# Mutating a minibinder against a bacterial zinc-finger protein

The target is a bacterial transcription factor zinc-finger domain-containing protein.

Target sequence: MDCPRCTDEMNLLEGEDISLQRCAECSGIFIDPGDLNRLLLRNGLLVLDRMGGRANIEEIAVACPECSVDLTVIEGNDKSGLRYETCESCGGIWLDLPEADADDLDSIEAAIVEHFREFKG

Starting binder sequence: NPVAERRYRQLVAFMRRRIRGAKSVSKLDKAAAFTFRQYAKGLRVIRRLLSPETARELLDAQEELGEEAYRRLGGRASEEARRLYREFRELAAQ

Backbone model:
Amino acid sequence: MDCPRCTDEMNLLEGEDISLQRCAECSGIFIDPGDLNRLLLRNGLLVLDRMGGRANIEEIAVACPECSVDLTVIEGNDKSGLRYETCESCGGIWLDLPEADADDLDSIEAAIVEHFREFKG
Amino acid sequence: NPVAERRYRQLVAFMRRRIRGAKSVSKLDKAAAFTFRQYAKGLRVIRRLLSPETARELLDAQEELGEEAYRRLGGRASEEARRLYREFRELAAQ
Repeated sequence: MDCPRCTDEMNLLEGEDISLQRCAECSGIFIDPGDLNRLLLRNGLLVLDRMGGRANIEEIAVACPECSVDLTVIEGNDKSGLRYETCESCGGIWLDLPEADADDLDSIEAAIVEHFREFKG
Repeated sequence: NPVAERRYRQLVAFMRRRIRGAKSVSKLDKAAAFTFRQYAKGLRVIRRLLSPETARELLDAQEELGEEAYRRLGGRASEEARRLYREFRELAAQ
């Protein structure tokens, strides 16, 4: 699966109950919504559809690395710029985690959790 | 080539968000380095695939972002960002 932003091949990172794709160049993450929601719940956070974000259709989104359709940007009301992108076709989630400059799954999971701790719907 | 144009516009938008949203020297340094690497990677490709006018527009935007980020770093830029900036300057002068 290729990064829709960088065209580099994404790296599959697999754990016991989560799998995700990561681009080493931009640190973009593609993850199944079920896996993401389990990670969020495990860390005391709400599942995505309960967070109350709003679609921003004016933002230029990346293409879904699985389906090649344009993703939909979801943004919170907070000025921090917290956001995620979702595929209306497969439900996959794209995250921009440029500060997550590690190849190990535990570090990436921690970065995902911190990203959503700042997200205000 | 509309696919190539759309992809590069999205890349520039990402660079802009990253640079202008950076709240620390470390985040700004990484954003600058990414912008310089993508400039080197993309320069010949976008000049070949896009019209001269569209290519100039997108390169100007990226060059402006790269210069803005490096200026904000000042003397605090990492060795890697300094090296990439020199390469970026050489390529931009062509």

All structures and binding outcomes here are computed predictions, and none has been measured.

## Round 1

Q: Is K30N with R37N expected to increase the binder's affinity for the target?

A: No; a large decrease is expected. In binder helix 2, R37 forms a salt bridge with target E25, while K30 only grazes target E99 and D101. The variant cannot be placed reliably, so its contacts are unknown, but losing positive charge beside these acidic residues is a likely cost.

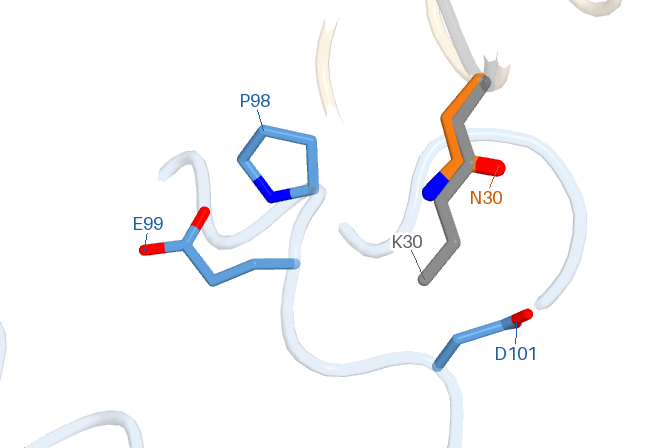
K30N overlaid on the earlier pose, with the old side chain gray, the new one orange, and target P98, E99 and D101 blue. Here and below, any dashes link polar atoms that lie close in one sampled model; some don't hold up in repeat predictions, and the text doesn't count them.

## Round 2

Q: Is the R6Y, R7Q, R18Y variant predicted to bind less well than the parent sequence, still the starting design?

A: Yes, much weaker binding is predicted. In binder helix 1, R6 pairs with target D70, R7 rests against target T7, and R18 against target P98. No dependable complex emerges, perhaps partly because tyrosine cannot replace the salt bridge to D70.

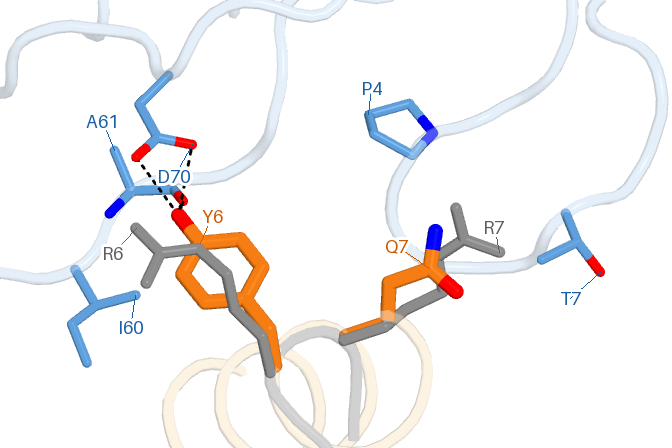
R6Y and R7Q near target T7, I60 and D70.

## Round 3

Q: In the computational model, do R6W, Q10D and K41E tighten or loosen the complex?

A: They loosen the modelled complex greatly, leaving the binder's position uncertain. The parent's R6 and K41 form salt bridges with target D70 and D8, and its Q10 lies against target I60 and V62. Glutamate may repel D8, while aspartate would put a charge beside hydrophobic side chains.

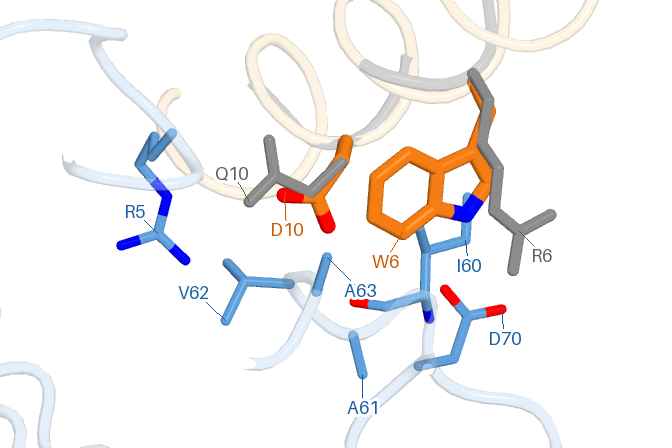
Q10D and R6W overlaid on the parent's pose, near target I60, V62 and D70.

## Round 4

Q: Are R17I, K30Y and F34L expected to increase affinity?

A: No; a steep drop is expected, with no reliable placement. Binder R17 bridges to target E59 and D96, F34 covers target C6, E25 and C26, and K30 is peripheral. Isoleucine cannot form salt bridges, and leucine may cover less surface than the aromatic ring.

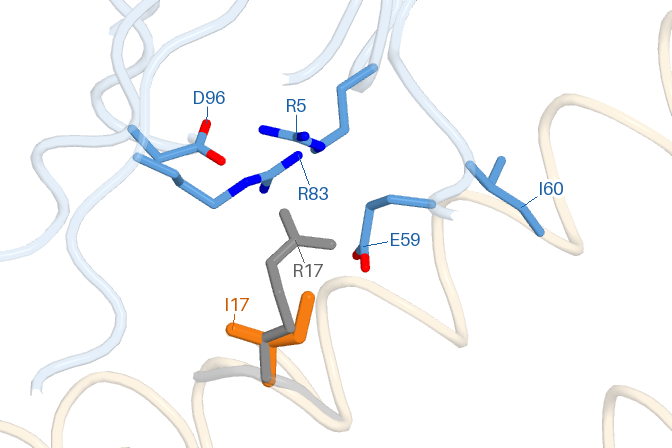
R17I overlaid on the parent's pose, near target E59, R83 and D96.

## Round 5

Q: Would R6K, R37K and K41M be expected to give weaker binding?

A: Yes, far weaker binding is expected, and the new contacts are unresolved. The original side chains pair with target D70, E25 and D8, respectively. Methionine removes a charge, while lysine keeps it but lacks arginine's reach and broad hydrogen-bonding group. Either effect could matter.

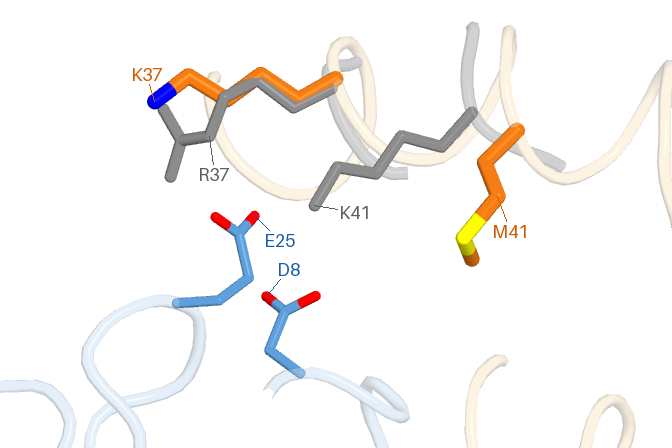
K41M and R37K overlaid on the parent's pose, near target D8 and E25.

## Round 6

Q: In the model, do F14Y, R18L and K30R tighten or loosen the complex?

A: They tighten the modelled complex, and this variant becomes the parent sequence. Binder Y14 keeps the ring's contacts with target R5, C26 and D96 and adds a hydrogen bond to the C26 backbone. L18 takes over the contact with target P98, while R30 only brushes target P98 and D101. The added hydroxyl and a nonpolar partner for proline are both plausible gains, though neither is tested alone.

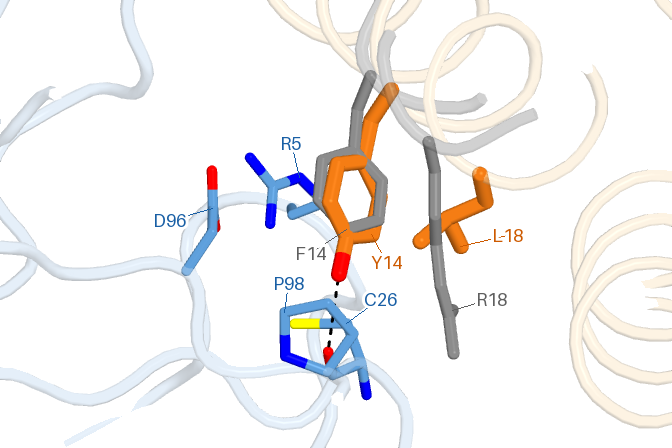
F14Y and R18L with target R5, C26, D96 and P98.

## Round 7

Q: Are R6Y, Q10M and L11S expected to raise affinity above the new parent's?

A: No; a large decrease is expected, without a trustworthy pose. Binder R6 engages target D70 and the A61 backbone, while Q10 hydrogen-bonds to target R5 and L11 leans against it. The replacements probably sacrifice both polar bonds and nonpolar cover.

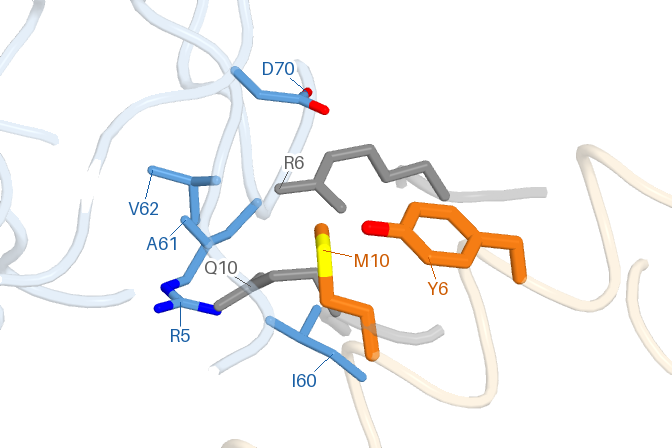
Q10M and R6Y near target R5, A61 and D70.

## Round 8

Q: Would the R6K, Y14A, K27R variant be expected to bind less well than the parent sequence?

A: Yes, much weaker binding is predicted. Binder positions 6 and 27, which pair with target D70 and E99, stay positive, but alanine removes the ring lying against target R5, C26 and D96. That gap is a plausible cause, although no reliable structure shows it.

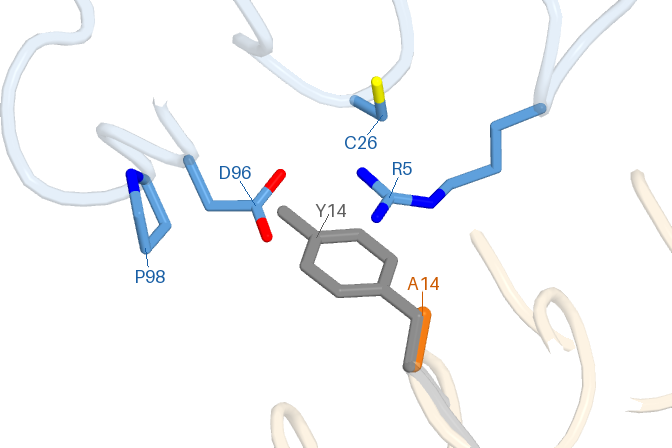
Y14A overlaid on the parent's pose, near target R5, C26 and D96.

## Round 9

Q: Do L18D and R30Q tighten or loosen the modelled complex?

A: They are predicted to loosen it sharply, and its geometry becomes uncertain. Binder L18 sits against target P98, and R30 skims target P98 and D101. Adding an acid and removing a positive charge probably suits this acidic loop poorly.

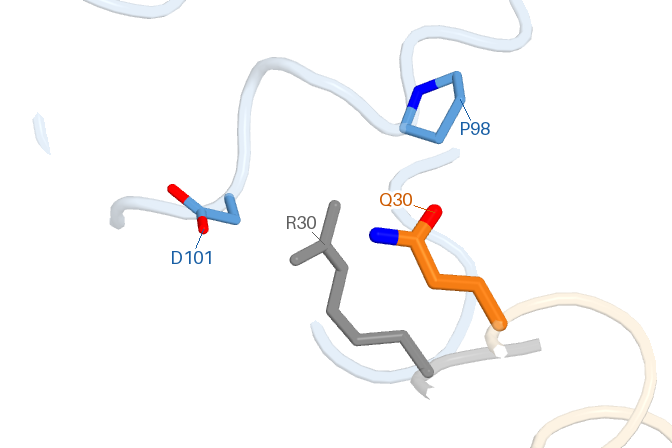
R30Q near target P98 and D101.

## Round 10

Q: Are Q10N, K41R and R44E expected to increase affinity?

A: Yes, an increase is expected, and all three are carried forward. The shorter binder N10 keeps the hydrogen bond to target R5 and trades packing against target I60 and V62 for a hydrogen bond to the I60 backbone. Binder R9 now meets I60 too. R41, like the lysine before it, engages target D8 and the C6 backbone, while position 44 has no lasting contact either way. The rearrangement around I60 may contribute, but it is not isolated.

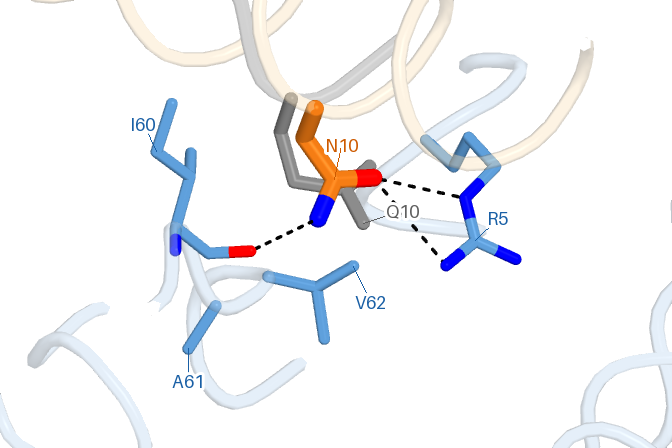
Q10N with target R5, I60, A61 and V62.

## Round 11

Q: Would Y8F with V45E be expected to weaken binding?

A: No; better binding is predicted, and both join the parent sequence. Neither binder position 8 in helix 1 nor 45 in helix 2 steadily touches the target, before or after. The contacts do not explain this gain.

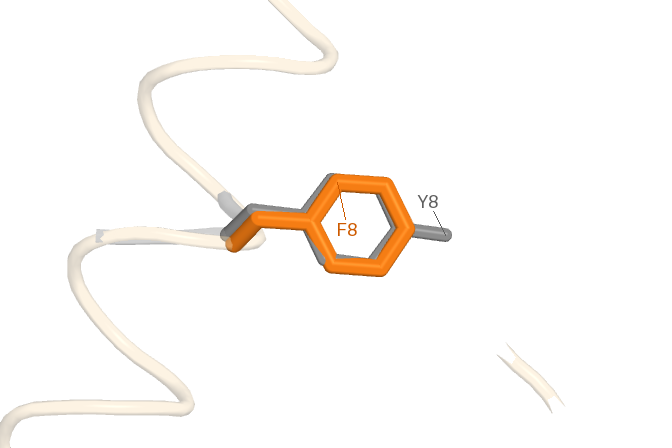
Y8F, with no target residue close enough to draw.

## Round 12

Q: In the model, do R6P, R7S and R37W tighten or loosen the complex?

A: They loosen the modelled complex greatly, leaving no clear arrangement. Binder R6 and R37 pair with target D70 and E25, and R7 hydrogen-bonds to the target's R5 backbone. The replacements are all uncharged, and proline may also distort helix 1.

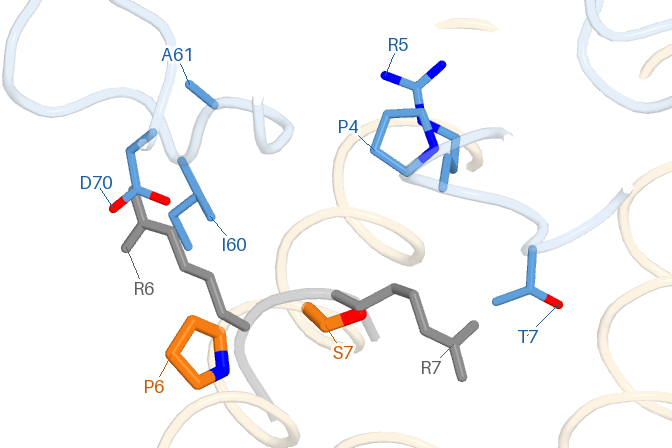
R7S and R6P overlaid on the parent's pose, near target R5, T7 and D70.

## Round 13

Q: Are R7S, R17D and R41H expected to increase affinity?

A: No; a large decrease is expected, and the new contacts are uncertain. The parent's arginines reach the target's R5 backbone, D96 and D8, respectively. Serine may fall short, aspartate could repel D96, and mostly neutral histidine is a poor partner for D8.

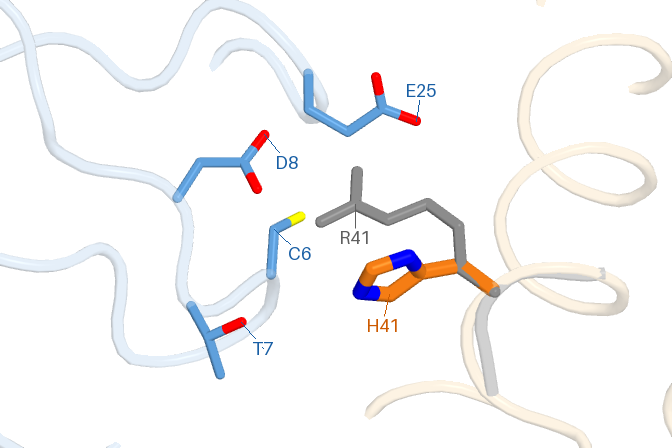
R41H overlaid on the parent's pose, near target C6 and D8.

## Round 14

Q: Is the Y14K, R17F, L18K variant predicted to bind less well than the parent sequence?

A: Yes, far weaker binding is predicted, with no settled placement. Lysines replace the binder's ring beside target R5 and its leucine against target P98, while F17 cannot form a salt bridge with target D96. Where positive charge sits probably matters as much as having it.

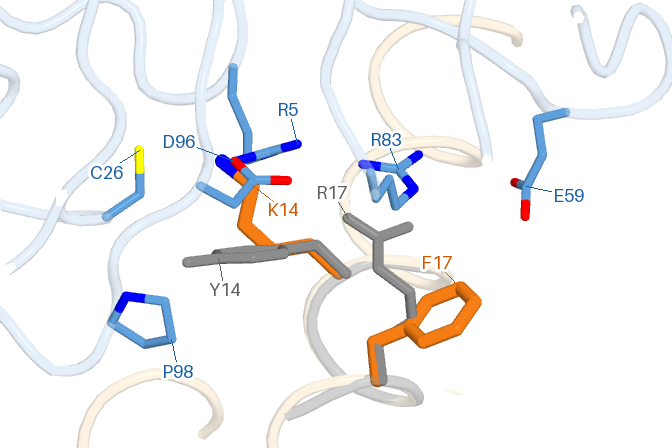
Y14K and R17F overlaid on the parent's pose, near target R5, C26 and D96.

## Round 15

Q: Do N10R, L11D and R41Y tighten or loosen the computed complex?

A: They are predicted to loosen it severely, and no convincing pose remains. Binder N10 and L11 both contact target R5, and R41 pairs with target D8. Aspartate might attract R5, but it gives up leucine's nonpolar surface, and tyrosine forfeits the charge facing D8.

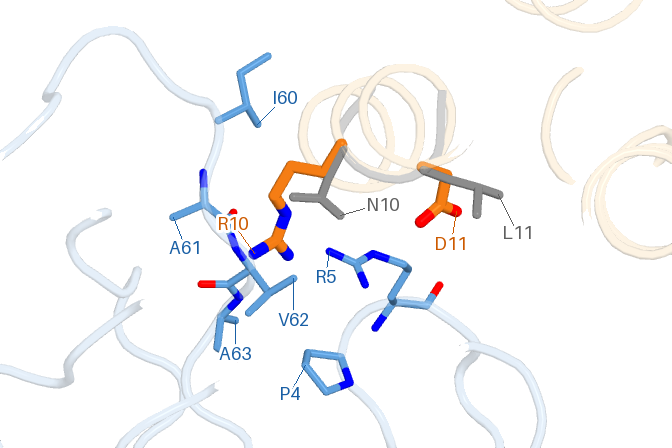
N10R and L11D overlaid on the parent's pose, near target R5, I60 and V62.

## Round 16

Q: Are R7S, N10V and R17W expected to increase affinity?

A: No; a steep decrease is expected, with the pose unresolved. Binder R7 and N10 hydrogen-bond to the target backbone at R5 and I60, and R17 pairs with target D96. Valine's side chain cannot hydrogen-bond, serine is short and tryptophan is uncharged, so these links are probably lost.

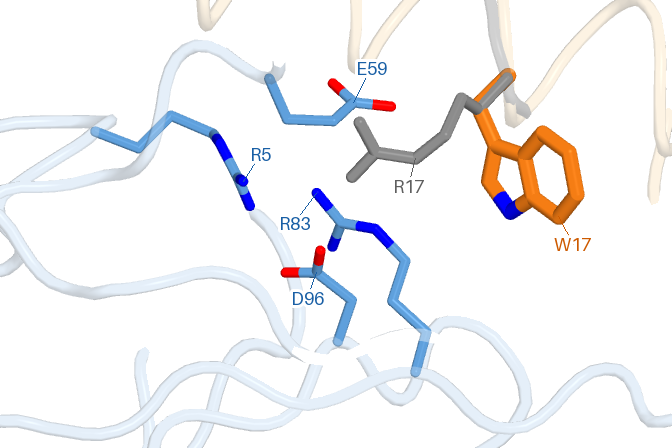
R17W overlaid on the parent's pose, near target R5, R83 and D96.

## Round 17

Q: Would Y14F, R17Y and R30Q be expected to give weaker binding?

A: Yes, weaker binding is expected. Binder F14 keeps the ring contacts but loses the hydrogen bond to target C26. Y17 gives up the salt bridge to target D96 and merely grazes target P98, while Q30 stays marginal. Binder R6 also leaves target I60, and R41 loses its bond to target C6. These losses apparently outweigh both the removal of a like charge near target R5 and R83 and new contacts, including binder K27 with target P98 and D101.

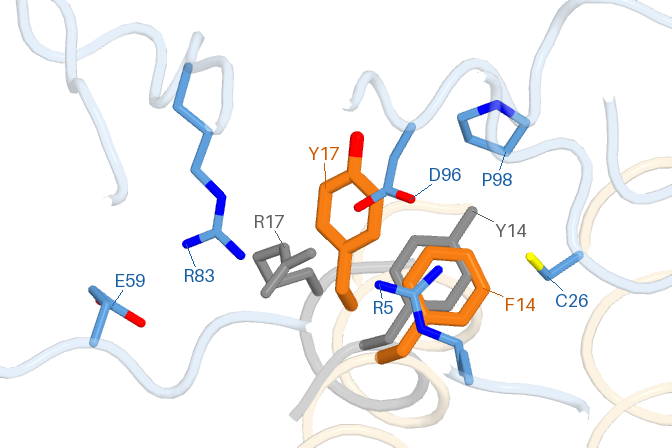
Y14F and R17Y with target R5, C26, D96 and P98.

## Round 18

Q: In the model, do L11E and R41A tighten or loosen the complex?

A: They loosen the modelled complex greatly, and the binder cannot be positioned with confidence. Alanine cannot reproduce binder R41's bonds to target C6 and D8. As in round 15, an acid replaces L11 beside target R5 while R41 is also removed, so the two effects cannot be separated.

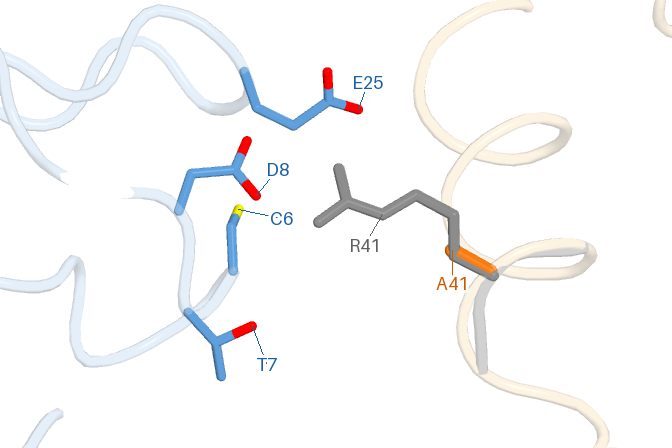
R41A overlaid on the parent's pose, near target C6 and D8.

## Round 19

Q: Are R7K, N10R and L18A expected to increase affinity?

A: No; a large decrease is expected. Binder R10 gains a salt bridge to target D70 and a hydrogen bond to the target's A61 backbone. However, K7 loses hold of target R5 and T7, A18 no longer reaches target P98, and binder R6 and R9 come away from target I60. An attractive new bond seemingly cannot repay losses along helix 1.

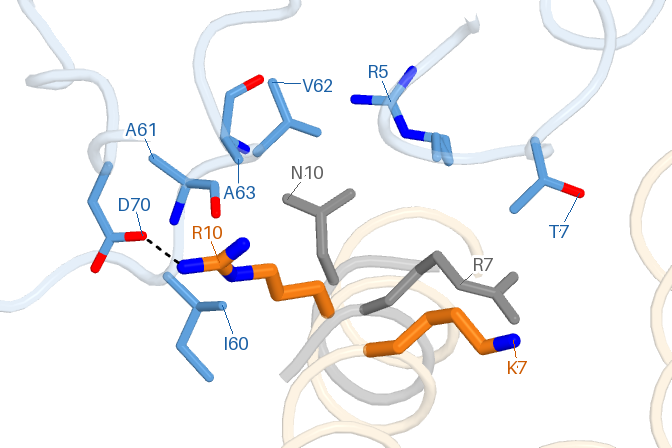
N10R and R7K with target R5, T7, A61 and D70.

## The resulting design

The best design is the round 11 variant, predicted to bind far better than the start through a confidently modelled interface. It carries Y8F, Q10N, F14Y, R18L, K30R, K41R, R44E and V45E.

Final binder sequence: NPVAERRFRNLVAYMRRLIRGAKSVSKLDRAAAFTFRQYARGLEEIRRLLSPETARELLDAQEELGEEAYRRLGGRASEEARRLYREFRELAAQ

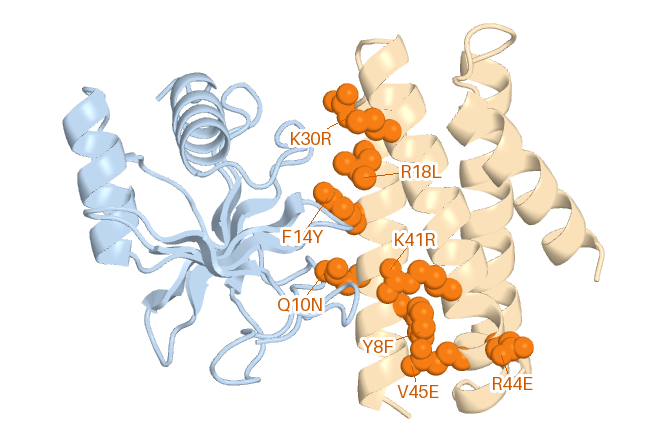
The final complex, with the target pale blue, the binder pale orange, and side chains that differ from the start as orange spheres.

## What this target wants from a binder

Because every round combines mutations, preferences at single positions are inferences.

The predictions favor an aromatic and nonpolar center: binder L11 against target R5, L18 against target P98, and rings at 14 and 34 around target C26. Tyrosine at 14 offers a backbone hydrogen bond as well as packing.

Around this center, they favor long, positive side chains, with binder R6, R17, R37 and R41 meeting target D70, D96, E25 and D8, respectively. They also favor hydrogen bonds to the target's loop backbones, from binder R7 and a short amide at 10.

The predictions disfavor combinations that neutralize or reverse those charges, or that put small or charged residues at binder positions 11, 14 and 18. Even lysine should not be assumed to stand in for an interface arginine.